# Design review: a minibinder against a SnoaL-like domain-containing protein

Sequence of the target, a SnoaL-like domain-containing protein: MSNTVSTLLLRNLHDVFGEIDPTRRRAAIDEIFHEDAVFCDPKGGIFRGRDEIDRIATVIKASHPDFHYQPISQPEEMGDGGRVRWVSGSPGKPPAYAGTDFAIVRDGKIAAVYLFFDDLPN

Starting binder sequence: MTFEEFLDALEENADNREALEEAYRRYEEYLKENGVENPYMFVIEMALESGASAKSLRSLVAALRAQ

Here is the predicted structure of the unmutated complex.
Amino acid sequence: MSNTVSTLLLRNLHDVFGEIDPTRRRAAIDEIFHEDAVFCDPKGGIFRGRDEIDRIATVIKASHPDFHYQPISQPEEMGDGGRVRWVSGSPGKPPAYAGTDFAIVRDGKIAAVYLFFDDLPN
Amino acid sequence: MTFEEFLDALEENADNREALEEAYRRYEEYLKENGVENPYMFVIEMALESGASAKSLRSLVAALRAQ
């Protein structure tokens, strides 16, 4: 199965931020991120490499362990980049927060991902 | 105020929204006054803004202590 920009964006939502098990989460990070990949947070902070990305993903997941991330539409691709808009919340409850991930892909892996928080959709 | 002292305050006040917001504000002010950055502040802010339960906040604090 080829790793498209869309596939990588969705895997990041599901297999990283939707994954409670730290071993499976780290395996997914190793599969979909470059070793020198960056994660840029909404306040402009940068987490470089798989270890730092694993640390911030762990902290984010710990804040709401039962949350899952649901795309609100299909990812949009543009060249080697793309974005996916999502909501997050407990299963069966209204979403608690929303955001957009924009990623740049190189050689079938995420080279950079930028996290934006958005207003909740209606 | 150290980061560990801030985490203690979050954990101690996990059931008290007003106290949580005060602790966050105090630590944020400390960081600004001392020219210090903490890369995890955006996660803490979002947890508070999204109404994280006391259980969720304790989970977050535990994860932060392990970093």
């Amino acid at each position: 199965m080829s790793n498209t920009v869309s596939t990588l964006l969705l895997r990041n939502l599901h297999d990283v931020f939707g994954e409670i098990d730290p071993t499976r989460r780290r395996a997914a990070i190793d599969e979909i991120f470059h070793e020198d990949a960056v994660f840029c947070d909404p306040k402009g902070g940068i987490f470089r490499g798989r270890d730092e990305i694993d640390r911030i993903a762990t902290v984010i997941k710990a804040s709401h362990p039962d949350f899952h991330y649901q795309p609100i539409s299909q990812p949009e691709e543009m060249g080697d980049g793309g974005r996916v808009r999502w909501v997050s919340g407990s299963p069966g409850k209204p979403p608690a927060y929303a955001g957009t991930d924009f990623a740049i892909v190189r050689d079938g892996k995420i080279a950079a991902v930028y996290l934006f928080f958005d207003d909740l959709p209606n | 105020m150290t980061f560990e002292e801030f985490l203690d305050a979050l954990e101690e006040n996990a059931d008290n929204r007003e106290a949580l917001e005060e602790a966050y504000r105090r630590y944020e002010e400390y960081l600004k006054e001392n020219g210090v950055e903490n890369p995890y502040m955006f996660v803490i802010e979002m947890a508070l803004e999204s109404g994280a339960s006391a259980k969720s906040l304790r989970s977050l604090v535990a994860a932060l202590r392990a970093q």

All structures and binding effects described here are computed predictions, and none has been measured.

## 1. Val43Ala + Ala47Gly + Leu64Glu

With Val43Ala + Ala47Gly + Leu64Glu, predicted affinity falls sharply from that of the starting binder, which remains the parent sequence. In the parent, binder Val43 in helix 3 rests against target Val59 and Ile60, and binder Leu64 in helix 4 meets the same valine. Binder Ala47 only grazes target Ser63 and His64.

The design cannot be placed reliably on the target, so its new contacts are unknown. Alanine and glutamate probably cover the hydrophobic patch poorly, and glycine may loosen the helix, but these effects cannot be separated.

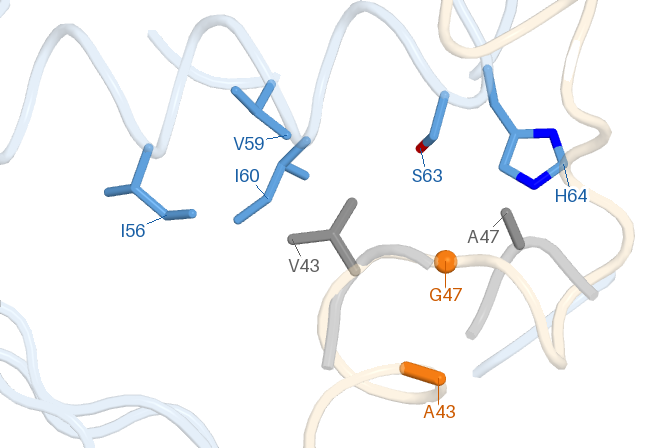
Val43Ala and Ala47Gly are laid onto the parent's pose near target Val59, Ile60 and Ser63, with old side chains gray, new ones orange and target residues blue. Dashes in these pictures mark polar contacts in a single prediction; the text follows the consensus of the predictions, so the two can differ.

## 2. Ser59Leu + Leu60Ala + Leu64Pro

Ser59Leu + Leu60Ala + Leu64Pro is predicted to diminish binding greatly and is dropped. Along the parent's helix 4, Ser59 hydrogen-bonds to the backbone of target Ala62, while the binder's Leu60 and Leu64 both lean on target Val59. No dependable complex emerges after the swaps. Leucine cannot make the serine's hydrogen bond, alanine offers less surface, and proline tends to break a helix, so any of them could contribute.

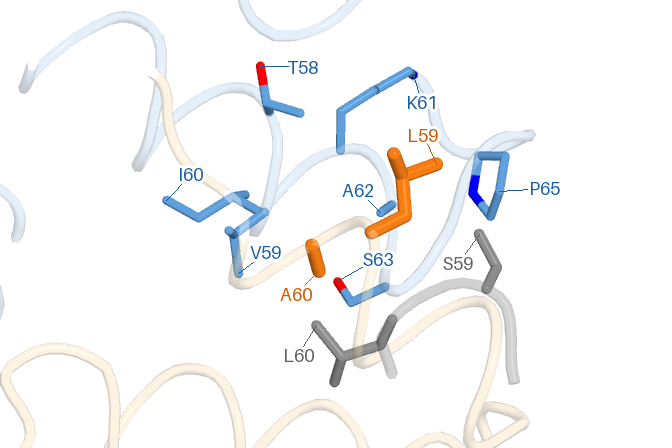
Leu60Ala and Ser59Leu are overlaid on the parent's pose beside target Val59, Ala62, Ser63 and Pro65.

## 3. Ser50Thr

Ser50Thr lowers predicted affinity, and the parent sequence stands. Binder Ser50, in helix 3, hydrogen-bonds to target His64. Threonine keeps the hydroxyl but adds a methyl group, which may disturb that bond's geometry in this parent. The design's placement is too uncertain to confirm this.

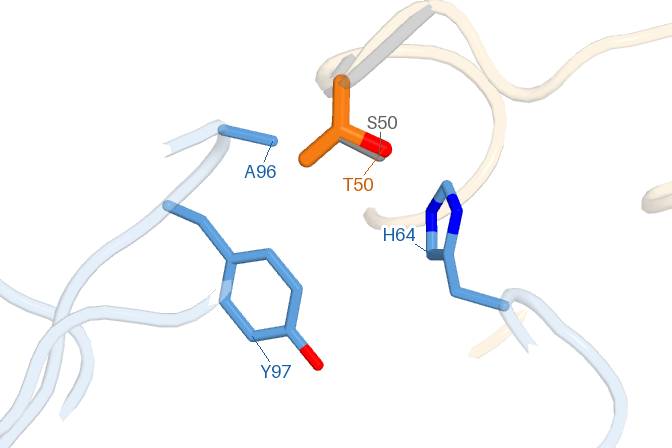
Ser50Thr is set on the parent's pose with target His64, Ala96 and Tyr97.

## 4. Ser59Arg

The single swap Ser59Arg brings a steep fall in predicted affinity and is set aside. It replaces the binder's short hydrogen-bonding partner for the backbone of target Ala62 with a long, charged side chain. No trustworthy bound arrangement is found. One possibility is that arginine cannot settle against this edge of the target with the neighbouring binder residues as they are.

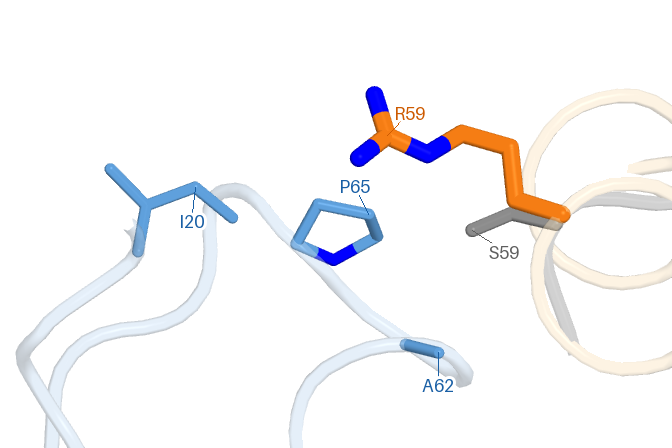
Ser59Arg is superimposed on the parent's pose near target Ile20, Ala62 and Pro65.

## 5. Ser59Gln + Leu60Val + Leu64Arg

For Ser59Gln + Leu60Val + Leu64Arg, predicted affinity falls far below that of the parent, which is kept. The swaps alter the binder's hydrogen bond partner for target Ala62 and the leucines covering target Val59, and the new contacts cannot be assigned. Arginine would bring charge to a nonpolar contact, while valine is shorter than leucine and less suited to a helix. The glutamine's share of the loss is unknown.

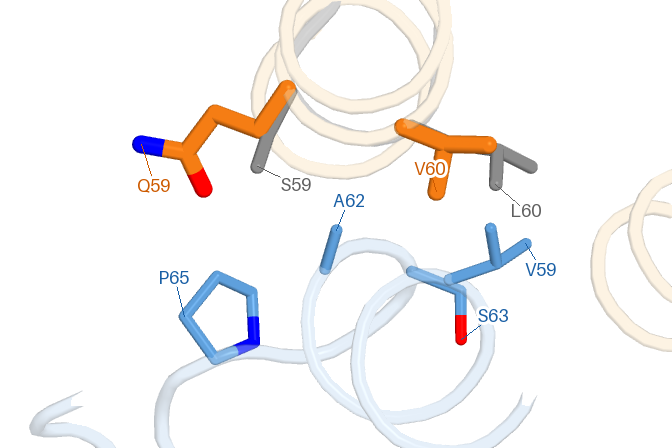
Ser59Gln and Leu60Val appear on the parent's pose with target Val59, Ala62, Ser63 and Pro65.

## 6. Tyr40Leu + Val43Tyr + Ala63Phe

Tyr40Leu + Val43Tyr + Ala63Phe is expected to diminish binding, so it is not carried forward. In the parent, Tyr40 covers target Ile56 and Val59, binder Val43 fits against target Val59 and Ile60, and binder Ala63 just brushes target Ala62. The design has no well-defined position on the target. Large rings may crowd sites that held small residues, while leucine gives up the broad face of the original tyrosine.

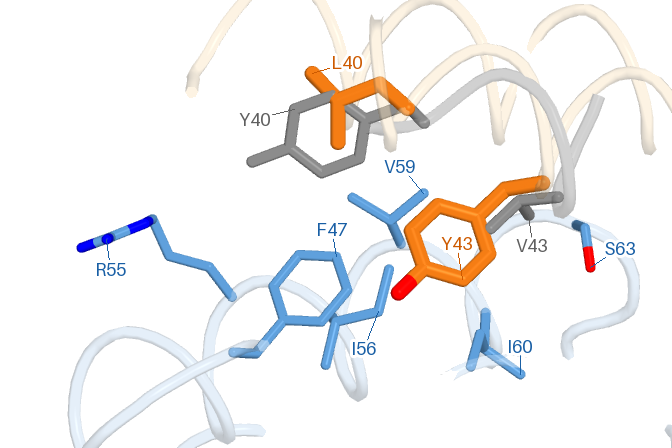
Val43Tyr and Tyr40Leu are laid onto the parent's pose among target Phe47, Ile56, Val59 and Ile60.

## 7. Ser56Thr + Ser59Thr + Ala63Val

After Ser56Thr + Ser59Thr + Ala63Val, predicted affinity falls, leaving the parent unchanged. These residues in binder helix 4 face the target stretch from Ala62 to Pro65. The parent's Ser56 and Ala63 make only glancing contact, and its Ser59 supplies the backbone hydrogen bond. Each replacement branches at the beta carbon, which could strain the helix or hinder a close approach, though there is no reliable complex to check.

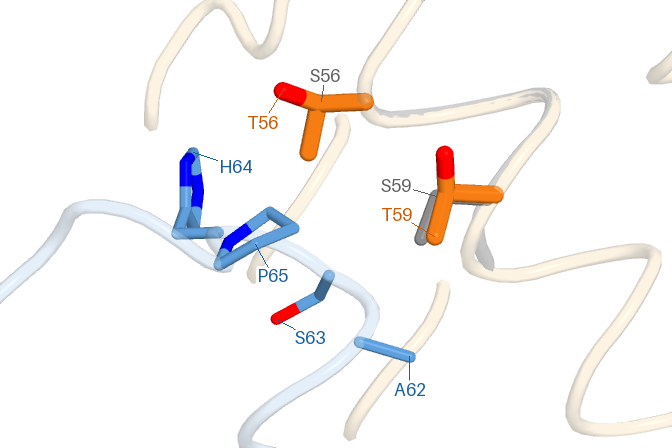
Ser56Thr and Ser59Thr are overlaid on the parent's pose opposite target Ala62, Ser63, His64 and Pro65.

## 8. Ser59Ile

Ser59Ile is predicted to diminish binding and is not retained. An isoleucine side chain cannot hydrogen-bond to the backbone of target Ala62 as the binder's serine does. Losing that bond is a plausible cost, although the new contacts are unresolved. Polarity alone cannot explain this position, since arginine fares worse in the same parent.

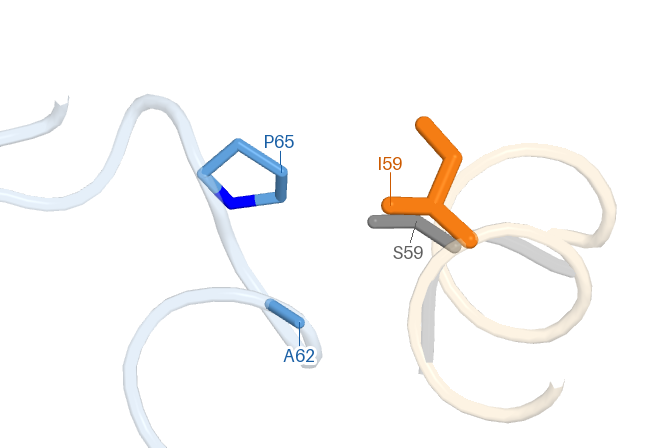
Ser59Ile is placed on the parent's pose next to target Ala62 and Pro65.

## 9. Tyr40Leu

With Tyr40Leu alone, predicted affinity falls, and the binder keeps its tyrosine. That ring lies across Ile56 and Val59 on a target helix, whereas the leucine design cannot be positioned with confidence. Hydrophobicity by itself appears insufficient here, and the ring's shape or its hydroxyl may matter. This swap could also account for some of the loss in design 6.

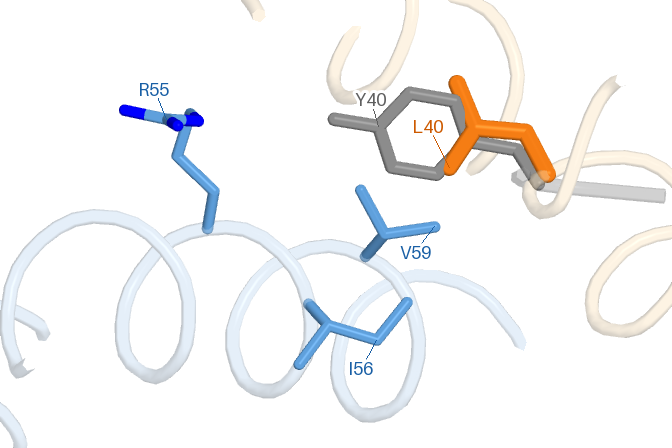
Tyr40Leu is shown on the parent's pose with target Arg55, Ile56 and Val59.

## 10. Ser50Thr + Ser56Ala + Ser59Arg

Ser50Thr + Ser56Ala + Ser59Arg is predicted to boost binding greatly, and this design becomes the parent sequence. Binder Thr50 trades the serine's hydrogen bond to target His64 for contact with target Tyr97. Binder Ala56 nestles against target Ser63 and His64, which the serine only skimmed. Binder Arg59 stretches along target Ala62 and Pro65 and hydrogen-bonds to the target backbone at Ser63 instead of Ala62. Elsewhere, binder Met41 reaches target Lys43, and binder Leu60 draws back from target Val59 and Ser63.

Ser50Thr and Ser59Arg each lower predicted affinity alone, so their effects depend on context. The small, helix-favoring alanine may let the binder seat in a way that suits both. It is never tested alone, however, and the gain belongs to the combination.

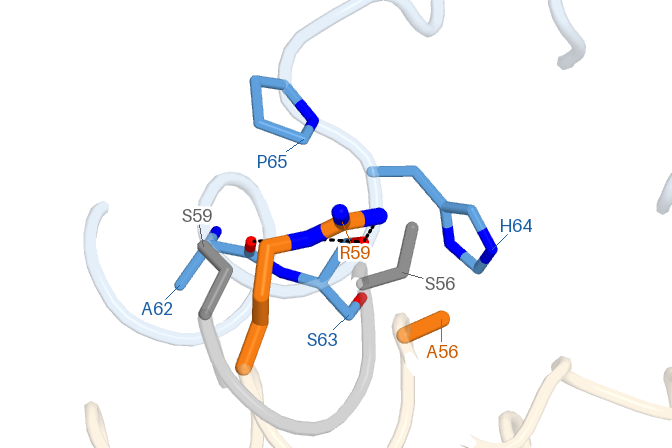
Ser59Arg and Ser56Ala are shown with target Ala62, Ser63, His64 and Pro65.

## 11. Glu37Lys + Pro39Leu + Val61Ile

Glu37Lys + Pro39Leu + Val61Ile sends predicted affinity far below that of the new parent and is discarded. Of the original binder residues, only Pro39, in the loop before helix 3, steadily touches the target, at Phe47. The design yields no credible complex, and the old contacts do not explain so large a loss. A change in loop shape, charge or internal packing could be responsible.

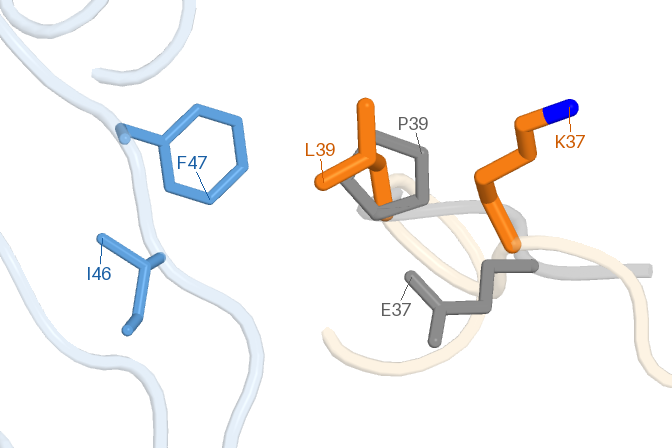
Pro39Leu and Glu37Lys are laid onto the parent's pose near target Ile46 and Phe47.

## 12. Leu60Gln

With Leu60Gln, predicted affinity falls steeply, so the leucine stays. Binder Leu60 has only marginal contact with target Val59 and Ser63 in this parent, and glutamine engages both more fully. Yet the binder shifts, separating its Tyr40 from target Val59, its Met41 from target Lys43 and its Ala56 from target His64. The leucine may therefore support the overall fit in a way that a polar amide cannot, despite touching little of the target.

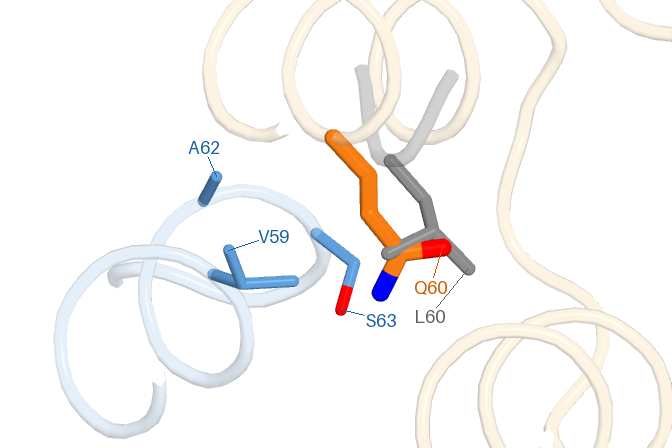
Leu60Gln is seen beside target Val59, Ala62 and Ser63.

## 13. Glu45Asp + Met46Val + Gln67Glu

Glu45Asp + Met46Val + Gln67Glu diminishes predicted binding, and the parent is retained. Binder Asp45 still touches target Lys43 but lacks the glutamate's salt bridge, probably because it is shorter. Binder Val46 keeps the methionine's partners, target Tyr97 and Phe117. At the binder's C-terminus, Gln67 rests on target Arg55 and Val59, whereas Glu67 scarcely reaches the arginine.

The binder gains contacts from Tyr40 to target Arg55, Thr50 to target Ala96 and Leu60 to target Ser63. It loses those from Tyr40 to target Val59, Met41 to target Lys43 and Phe42 to target Phe117. The losses appear to outweigh the gains, but no single swap can be blamed.

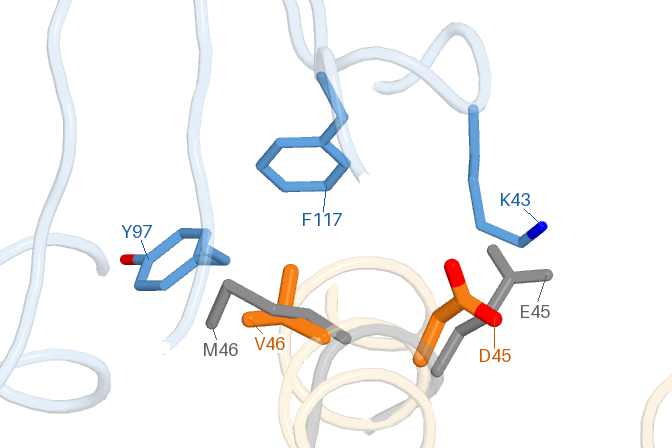
Met46Val and Glu45Asp are drawn with target Lys43, Tyr97 and Phe117.

## 14. Pro39Glu

With Pro39Glu, predicted affinity rises, and the swap joins the parent sequence. Binder Glu39 preserves the proline's contact with target Phe47 and adds a salt bridge to target Arg55, while binder Tyr40 loses touch with that phenylalanine. Glutamate probably suits this loop position because its methylene groups can lie against the ring while its carboxylate reaches the positive charge.

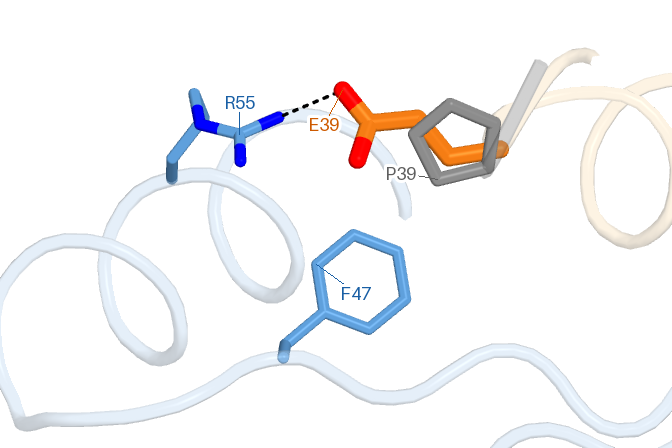
Pro39Glu is shown with target Phe47 and Arg55.

## 15. Ala14Val + Glu39Pro + Thr50Ser

Ala14Val + Glu39Pro + Thr50Ser is predicted to diminish binding severely, and none of the swaps is kept. Binder position 14 has no lasting target contact with either residue. Binder Pro39 still meets target Phe47 but forfeits the salt bridge to target Arg55. Binder Ser50 regains its hydrogen bond to target His64 and stays against target Tyr97.

The binder also adds contacts from Tyr40 to target Phe47 and Leu60 to target Ser63, plus a hydrogen bond from Gln67 to target Arg55. Its Ala56 and Arg59, however, lose packing against target His64 and Ser63, respectively. Design 14 suggests that restoring proline explains part of the fall, and a looser fit at this target loop may add to it.

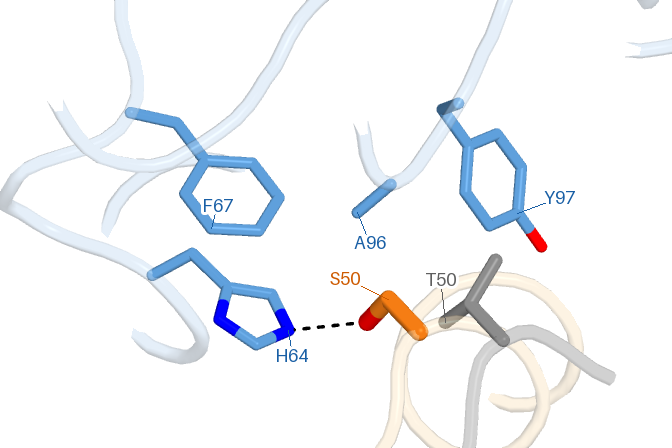
Thr50Ser appears among target His64, Phe67, Ala96 and Tyr97.

## 16. Met46Phe

Met46Phe causes a large fall in predicted affinity, and the parent sequence stands. Binder Met46 fits against Tyr97 and Phe117 on the target's strands, but the phenylalanine design has no convincing bound position. A rigid ring may be too bulky where methionine can bend to fit. That reading agrees with design 13, where the smaller valine keeps both contacts.

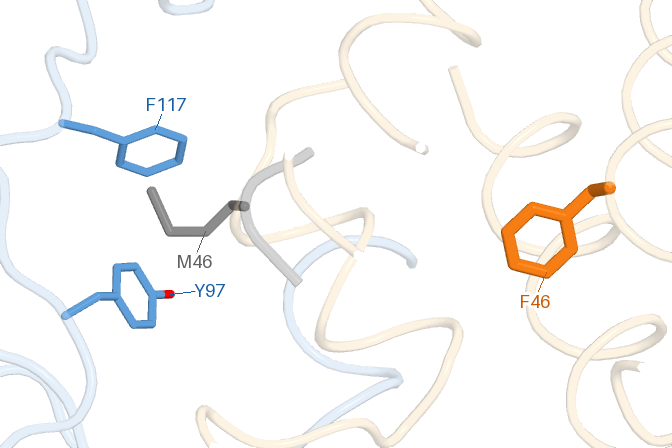
Met46Phe is overlaid on the parent's pose beside target Tyr97 and Phe117.

## The resulting binder

The best design overall is design 14, which carries Pro39Glu + Ser50Thr + Ser56Ala + Ser59Arg. Its predicted affinity is far above that of the starting binder, and its interface is modelled with confidence.

Final binder sequence: MTFEEFLDALEENADNREALEEAYRRYEEYLKENGVENEYMFVIEMALETGASAKALRRLVAALRAQ

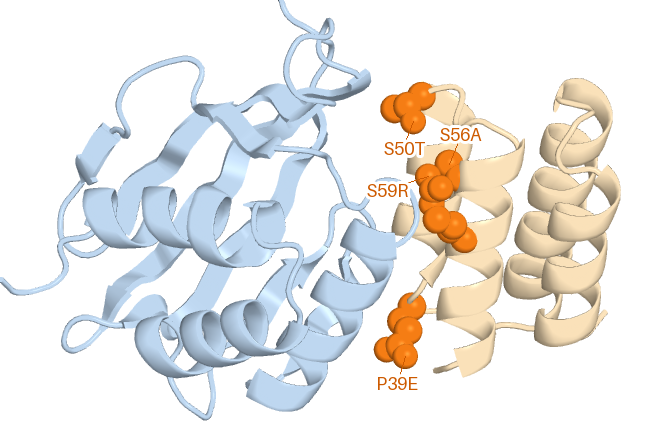
The whole final complex shows the target in pale blue and the binder in pale orange, with side chains that differ from the start as orange spheres.

## What this target wants from a binder

The predictions favor a hydrophobic face on binder helix 3. At its centre, Phe42, which is never swapped, contacts target Asp41, Pro42, Lys43, Phe47, Ile56, Ile60 and Phe117. Binder Tyr40 covers target Ile56 and Val59 and hydrogen-bonds to target Arg55. The binder's compact Val43 meets target Val59 and Ile60, and its flexible Met46 meets target Tyr97 and Phe117. Beyond that helix, binder Leu64 and Gln67 add cover for target Val59.

Around this core, the predictions favor acidic side chains long enough to form salt bridges: binder Glu39 with target Arg55, and binder Glu45 with target Lys43. They also favor binder Thr50, Ala56 and Arg59 as a set, with threonine against target Tyr97, alanine close to target Ser63 and His64, and arginine bonding to the target backbone at Ala62 and Ser63.

On the binder, the predictions disfavor leucine at 40, phenylalanine at 46, glutamine at 60, and Ser50Thr, Ser59Arg or Ser59Ile made alone in the starting sequence. Resizing Val43, shortening Glu45 and placing a charge or proline at 64 also look unfavorable, although that evidence comes only from combined swaps.